# Fitting a nanobody to a Maricaulis DUF2794 protein

How can a binder cover hydrophobic side chains while satisfying the charges beside them? This site on the DUF2794 domain-containing protein from Maricaulis poses that problem, mixing nonpolar, acidic and basic residues across its strands and loops. All structures and binding outcomes here come from computed models of the complex, not from measurement.

Target sequence: MQSLSPFAKRKPDPVMWNRRELDAILRVYGRFVAQGEWKDYAIDGLRTEAVFSIFRRASEVPMFTVVKTPADTNRQGQYKVIAMSGQILKRGNDLTQVMKVFEKKKFQVID

Starting nanobody: EVQLVESGGGVVQPGGSLRLSCVASRILSRSSILAWYRQTPGNQRDWLATITYEGKTAYADSVKGRFTVSRDNAKNTVYLQMNSLRPEDTALYYCRDNNREYWGQGTLVTVSS

Backbone model:
Amino acid sequence: MQSLSPFAKRKPDPVMWNRRELDAILRVYGRFVAQGEWKDYAIDGLRTEAVFSIFRRASEVPMFTVVKTPADTNRQGQYKVIAMSGQILKRGNDLTQVMKVFEKKKFQVID
Amino acid sequence: EVQLVESGGGVVQPGGSLRLSCVASRILSRSSILAWYRQTPGNQRDWLATITYEGKTAYADSVKGRFTVSRDNAKNTVYLQMNSLRPEDTALYYCRDNNREYWGQGTLVTVSS
């Protein structure tokens, strides 16, 4: 067993959301689904980030993505919410706090 | 690790057309969301268009009907077809993966008579 070799110490596993992270995201997601605002989501694990994509009922492009990039933990934070335009709406190391960006009135449906 | 390189910029008269290319150095993931932006001196980068791996698209109002984004996954390439160009379309054009904070050098488009 060659556990000391450089390639053996590389973890080839993708970055994934853990249970607590998914619960935090889905709690917010569930409210918007109940309001008819969001219809679908997708979860992807990539080499450097995990992505949760959020789709509006009528939209074919994700309205928002929630991205975890562990390498950014000691910079501007590992979590961020990104709009369809690529604008970072909020970032930080506390996912629950980052997800509160969706509590602003501008993300509520107005009939 | 994935590098995106923009090309195809140049000088064109008003009303003309150009096709920009964005070539990825590696196979893009199925979750990739590539977008085109442009920037004029002294201003922020403006979002123009977005395309998913499956080919779903969205456009900024300022370019809708004039610009078309497309992709060829076999070539790891995304295109921006720009028609009916105007002097105000003069800018440095960038392609980016929306989930990453990397910007390339861009490709310059100049629309002038």

Numbering is sequential along each chain, without an antibody scheme. Substitutions are always in the binder, and each variant is compared with the template, the best design so far.

## 1. Thr50Trp + Asn99Tyr

Thr50 in CDR2 grazes target Val61 and Met84, while Asn99 in CDR3 touches target Val51 and Val67 and hydrogen-bonds to Thr65. What if both become aromatic?

Prediction: Binding is expected to be weaker. No reliable pose emerges, and either ring may be too bulky.

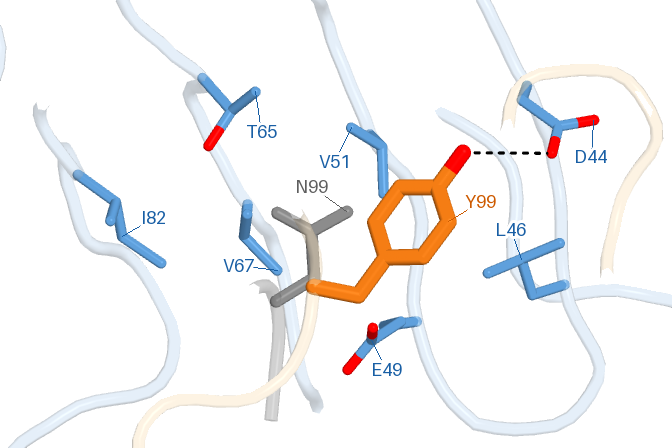
Asn99Tyr near target Val51, Thr65 and Val67, with the old side chain gray, the new one orange and target residues blue. The close-ups each come from a single predicted structure, whose polar contacts are dashed; a bond that most other predictions lack is treated as absent in the text.

## 2. Arg100Asn

Arg100 in CDR3 hydrogen-bonds to target Thr48 and forms a salt bridge with target Glu49. Can a neutral amide stand in?

Prediction: This is a poorer predicted binder, with an uncertain pose. Asparagine probably lacks the reach and charge to pair with that acidic loop.

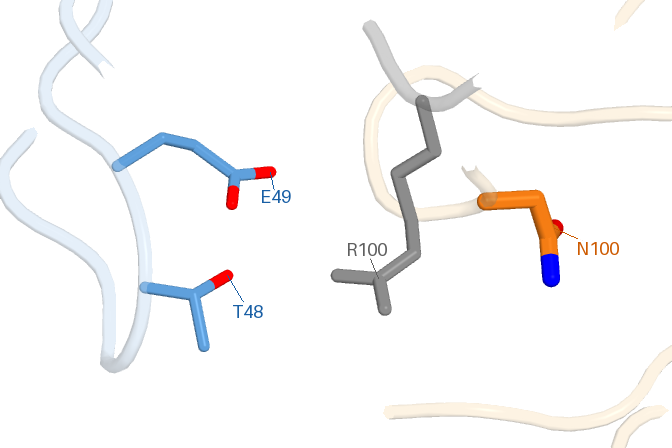
Arg100Asn, overlaid on the template's pose, beside target Thr48 and Glu49.

## 3. Lys56Ala + Arg100Asn

Lys56 in CDR2 rests against target Glu60. What if it is trimmed while Arg100, the partner of target Thr48 and Glu49, becomes asparagine?

Prediction: The calculation disfavors the pair and gives no dependable pose. Removing positive charges near target acids is a plausible cause.

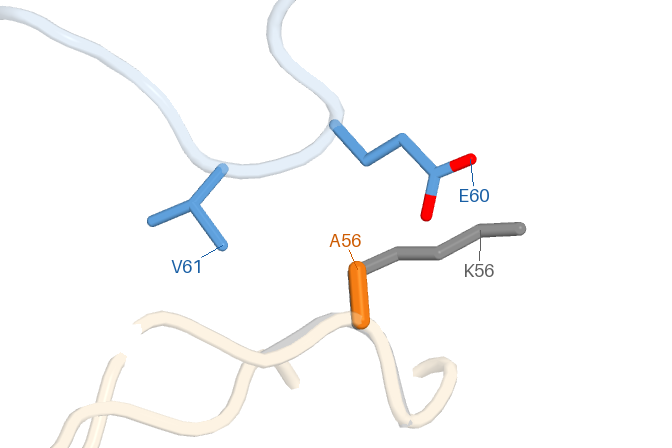
Lys56Ala, overlaid on the template's pose, near target Glu60 and Val61.

## 4. Thr57Val + Arg100Lys

Thr57 in CDR2 only brushes target Val61, whereas Arg100 engages target Thr48 and Glu49. What do two conservative substitutions do?

Prediction: Predicted binding is stronger, and both enter the template. Lys100 keeps the hydrogen bond and salt bridge, and Val57 remains marginal. The contacts do not explain the gain, and neither substitution can be credited alone.

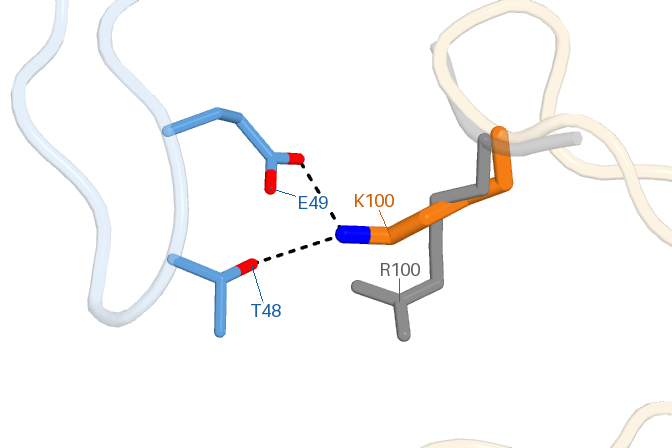
Arg100Lys beside target Thr48 and Glu49.

## 5. Ser31Phe + Lys56Arg

Ser31 in CDR1 lies against target Asp44 and Leu46, and Lys56 against target Glu60. How do larger residues fare?

Prediction: The pair is expected to reduce affinity sharply, and the binder cannot be placed reliably. Arginine preserves the charge, so crowding by phenylalanine seems the likelier cause.

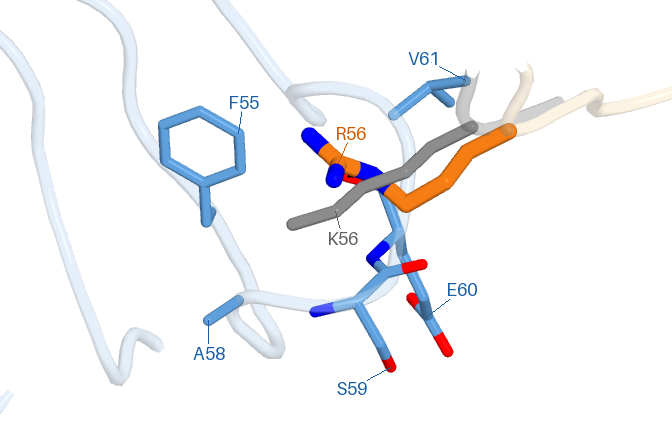
Lys56Arg near target Phe55, Glu60 and Val61.

## 6. Asn98Asp + Asn99Leu

Asn98 in CDR3 hydrogen-bonds to the target's Met84 backbone and touches its Gly86, while Asn99 meets target Thr65 and Val67. What about an acid and a leucine?

Prediction: Predicted binding is much weaker, with no trustworthy pose. Aspartate loses the amide's hydrogen-bond donor and leucine may be an awkward shape, but their effects cannot be separated.

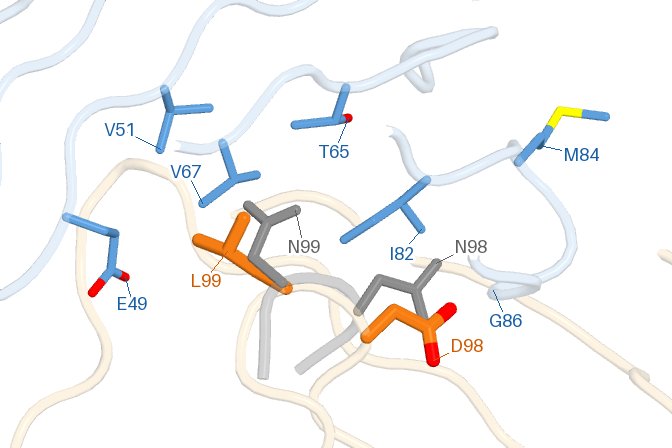
Asn98Asp + Asn99Leu among target Thr65, Val67, Met84 and Gly86.

## 7. Val57Leu

Val57 scarcely reaches target Val61. Does an extra carbon matter?

Prediction: The variant is a poorer predicted binder, and its placement is unresolved. So slight a contact offers no explanation, though a beta-branched residue may support the binder's local structure.

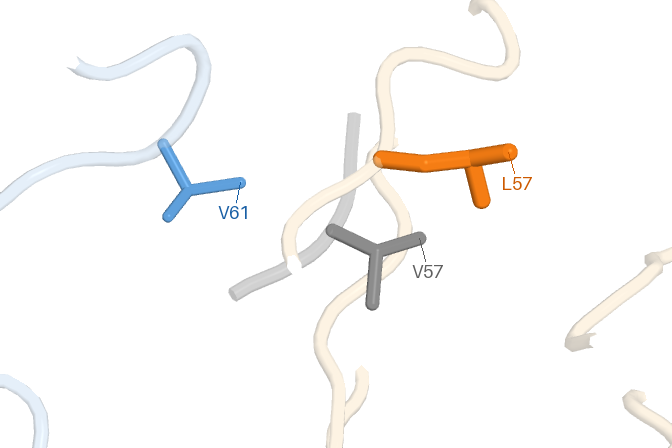
Val57Leu near target Val61.

## 8. Asn99Asp

Asn99 hydrogen-bonds to target Thr65 and leans on target Val67. What does a negative charge of similar shape do?

Prediction: It is strongly disfavored by the calculation, leaving the pose in doubt. A carboxylate is probably costly to bury beside nonpolar residues and target Glu49.

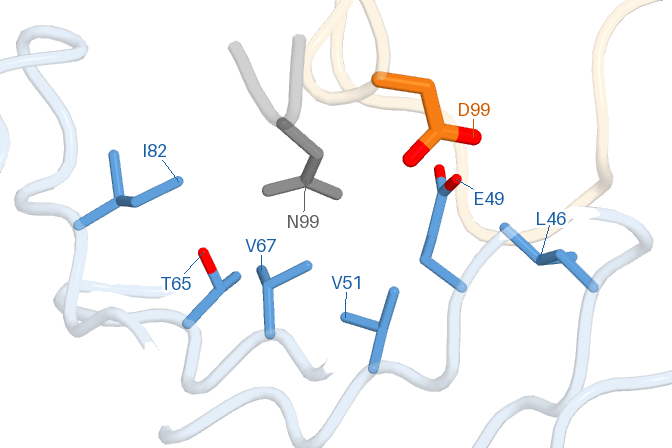
Asn99Asp, overlaid on the template's pose, near target Glu49, Thr65 and Val67.

## 9. Ser31Ala

Ser31 touches target Asp44 and Leu46. What happens without its hydroxyl?

Prediction: The substitution is expected to enhance affinity and joins the template. Ala31 keeps both contacts, and binder Ser29 regains a contact with target Leu46. A small nonpolar group probably suits that leucine better than a hydroxyl does.

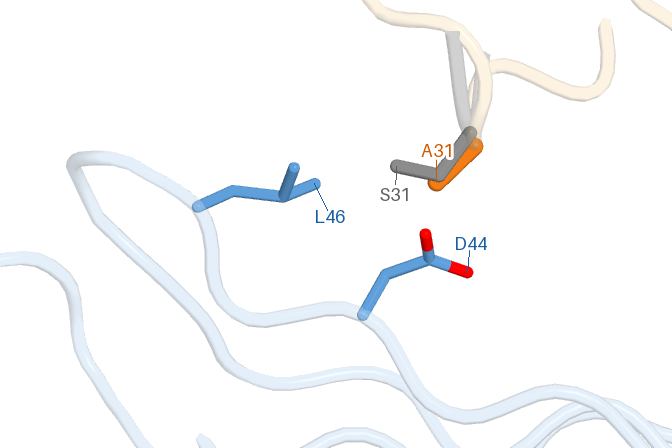
Ser31Ala beside target Asp44 and Leu46.

## 10. Thr52Met

Thr52 in CDR2 sits against target Val61. How does a longer, flexible side chain fare?

Prediction: Predicted binding is weaker. Met52 reaches target Phe55, Val61 and Pro62, but binder Ser29 leaves target Leu46 and binder Asn98 leaves target Gly86. The added length may shift the binder, trading distant contacts for local ones.

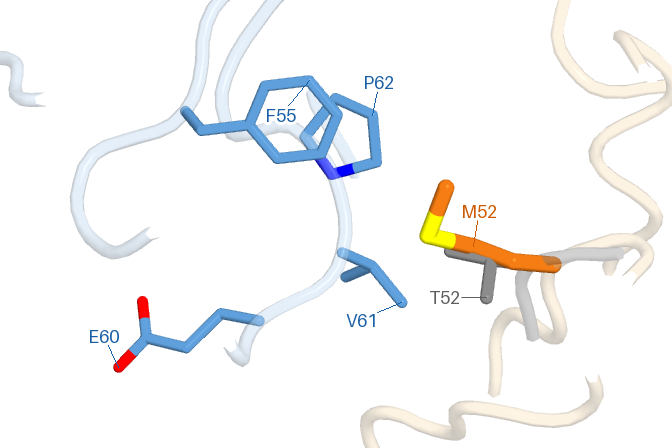
Thr52Met near target Phe55, Val61 and Pro62.

## 11. Asn98Leu

Asn98 bonds to the target's Met84 backbone and touches its Gly86. Can a hydrocarbon of similar size serve?

Prediction: The calculation disfavors it. Leu98 touches target Met84 without the hydrogen bond, and binder Thr50 and Ala58 lose their contacts with that residue. Binder Asn99 gains packing against target Val51 and Thr65, apparently too little to offset the lost backbone bonds.

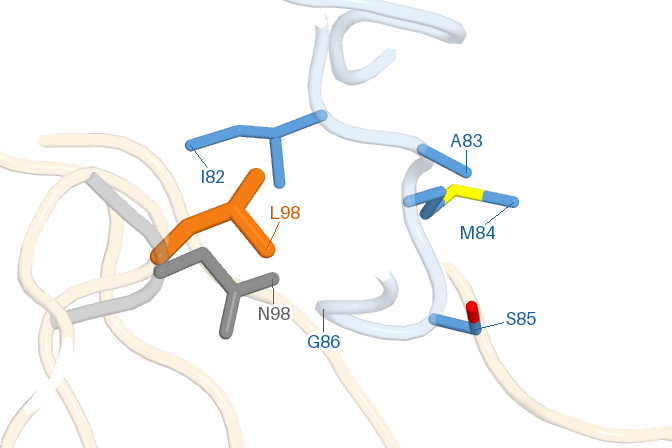
Asn98Leu beside target Met84, Ser85 and Gly86.

## 12. Thr50Tyr

In the current template, Thr50 hydrogen-bonds to the backbone of target Met84. What if the hydroxyl sits on a ring?

Prediction: This is a far poorer predicted binder, with no convincing pose. Tyrosine probably overshoots the backbone and crowds the target loop.

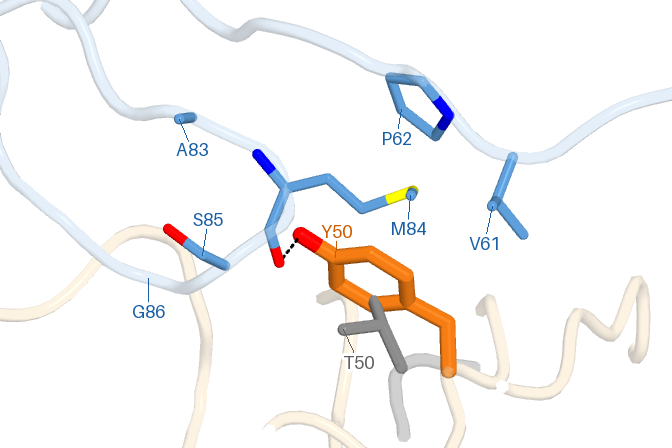
Thr50Tyr near target Val61, Met84 and Ser85.

## 13. Asn98Trp

Asn98 meets the target loop at Met84 and Gly86. What does a broad aromatic surface do there?

Prediction: It is expected to reduce affinity. Trp98 contacts target Pro62, Ile82, Ala83 and Met84 and bonds to the Ala83 backbone. However, binder Thr50 and Ala58 release target Met84, and binder Ser29 releases target Leu46, suggesting that the ring displaces other parts of the interface.

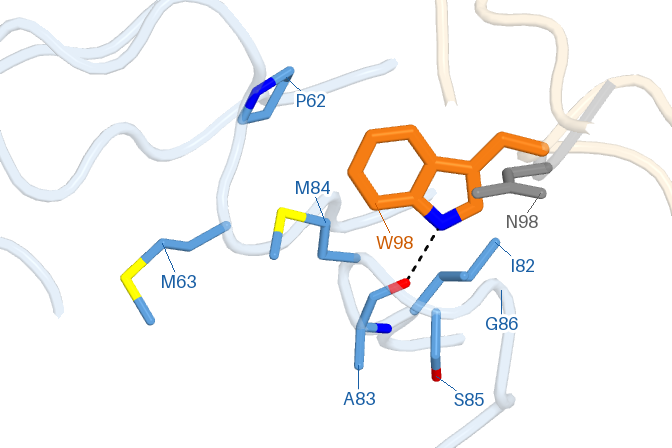
Asn98Trp among target Pro62, Ile82, Ala83 and Met84.

## 14. Ala31Val + Lys100Arg

Ala31 adjoins target Asp44 and Leu46, and Lys100 pairs with target Thr48 and Glu49. What if the first grows and the second reverts?

Prediction: Computed binding is much weaker, and the pose is uncertain. Arginine makes those same contacts in the starting design, which points toward crowding by valine, although both may contribute.

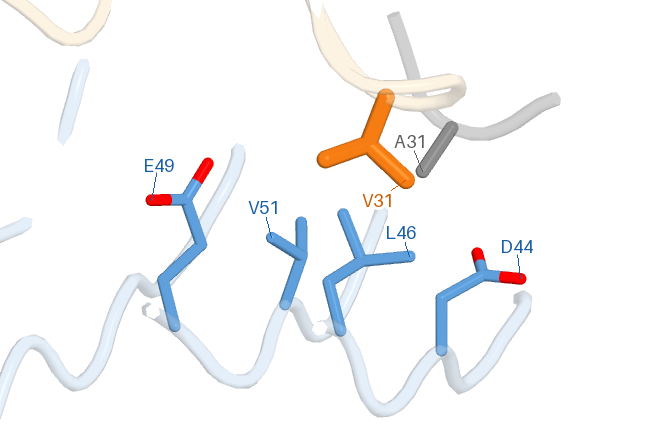
Ala31Val near target Asp44 and Leu46.

## 15. Thr52Lys + Ala58Leu

In CDR2, Thr52 touches target Val61, and Ala58 touches target Val61 and Met84. What follows from lengthening both?

Prediction: The calculation strongly disfavors the pair. Lys52 switches to target Glu60, bonding to its backbone, while Leu58 gains no new partners. Binder Arg96 loses its bond to the target's Gly86 backbone, and binder Ser29 loses target Leu46. Either substitution may be pushing the binder out of position.

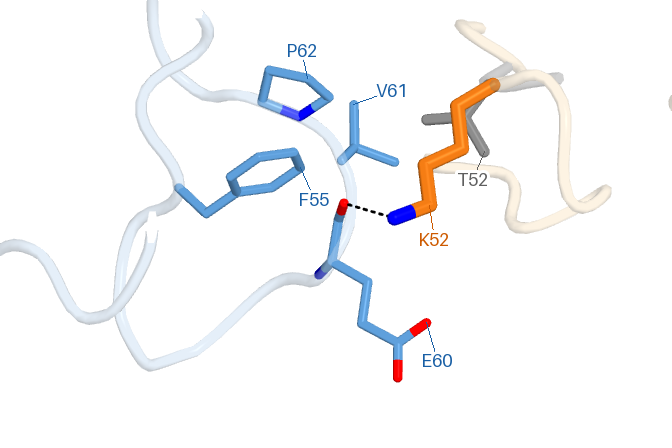
Thr52Lys near target Glu60 and Val61.

## 16. Ala31Trp

Ala31 rests on target Asp44 and Leu46. How does tryptophan compare?

Prediction: A large drop in affinity is expected, and no reliable pose is found. This lone substitution supports the inference that the position has little spare room.

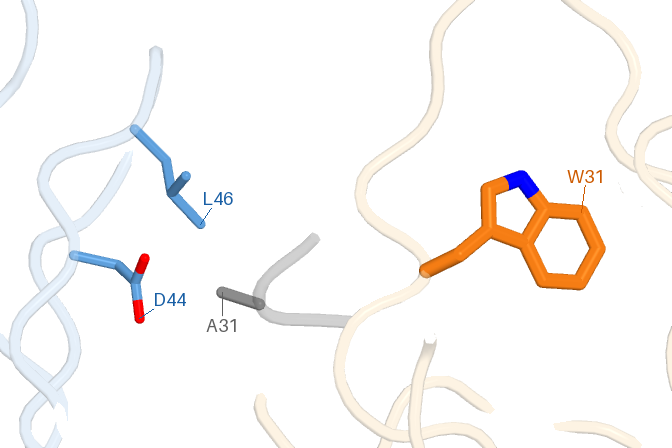
Ala31Trp, overlaid on the template's pose, beside target Asp44 and Leu46.

## 17. Thr50Val + Asn99Asp

Thr50 bonds to the target's Met84 backbone, and Asn99 meets target Thr65 and Val67. What if both keep their shape but change chemistry?

Prediction: The result is a much poorer predicted binder. Val50 touches target Val61 but loses the hydrogen bond. Asp99 forms a salt bridge and a backbone hydrogen bond with target Lys80, yet sits close to target Glu49. Repulsion and the missing hydroxyl may both outweigh the new bonds.

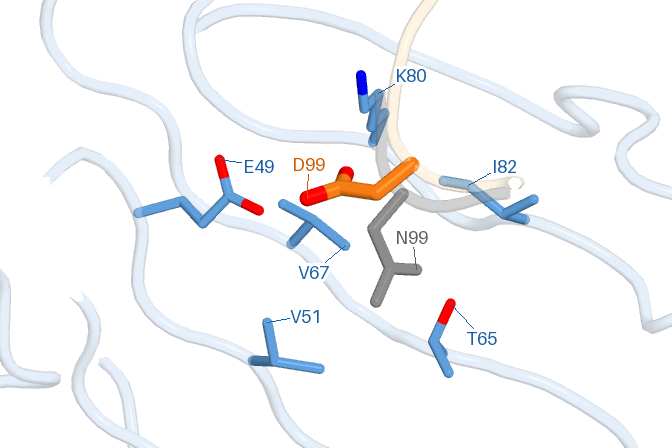
Asn99Asp near target Glu49, Val67 and Lys80.

## 18. Asn99Ile

Asn99 hydrogen-bonds to target Thr65 beside target Val67. How does a beta-branched hydrocarbon fare?

Prediction: Predicted binding is much stronger, and the variant becomes the template. Ile99 nestles against target Glu49, Thr65 and Val67, and its backbone bonds to target Lys80. Isoleucine probably covers this largely nonpolar patch without the cost of burying an amide.

Elsewhere, binder Arg30 gains a salt bridge with target Asp44, and binder Lys100 adds packing against target Glu49. Binder Asn98 moves its hydrogen bond from the target's Met84 backbone to that of Ser85, and binder Glu101 is no longer near the like charge of target Asp72.

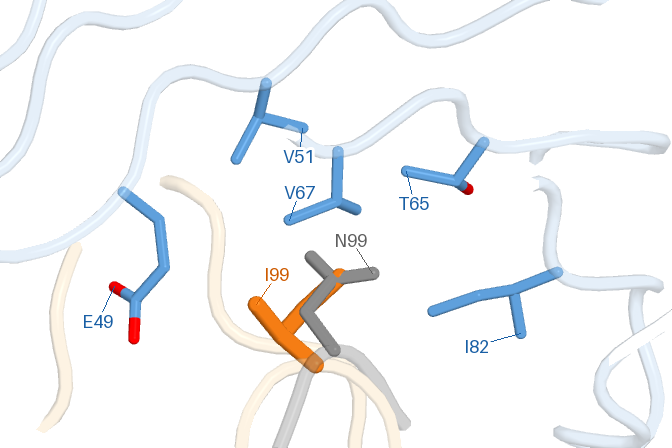
Asn99Ile among target Glu49, Thr65 and Val67.

## What does this target want from a binder?

The best design carries Ser31Ala + Thr57Val + Asn99Ile + Arg100Lys. It is a far better predicted binder than the start, and its interface is modelled with confidence.

Final sequence: EVQLVESGGGVVQPGGSLRLSCVASRILSRASILAWYRQTPGNQRDWLATITYEGKVAYADSVKGRFTVSRDNAKNTVYLQMNSLRPEDTALYYCRDNIKEYWGQGTLVTVSS

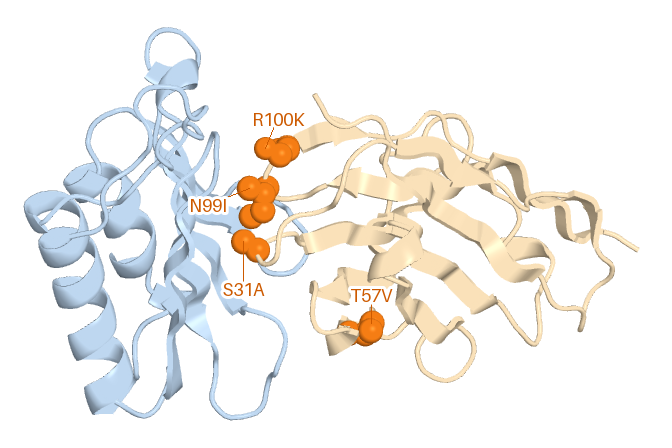
The final complex, with the target pale blue, the binder pale orange and side chains that differ from the start as orange spheres.

In the binder's CDR3, the predictions favor isoleucine at 99 flanked by polar residues: asparagine at 98 for the target backbone and a positive charge at 100, here lysine, for target Glu49. Binder Glu101 bridges to target Lys80 and Arg91, while binder Arg96, Tyr37 and Trp47 hold the target loop at Ser85 and Gly86, though no variant tests these four.

In CDR1 and CDR2, they favor compact residues: alanine at 31 against target Leu46, and threonines at 50 and 52 near target Met84 and Val61. Binder Lys56, Val57 and Ala58 also remain, with less certain individual roles.

The predictions argue against bulk at binder positions 31, 50 and 52, leucine at 57, large hydrophobic residues at 98, an acid at 99 and loss of the charge at 100. At this site, a larger side chain that gains contacts locally is often disfavored when contacts elsewhere are lost.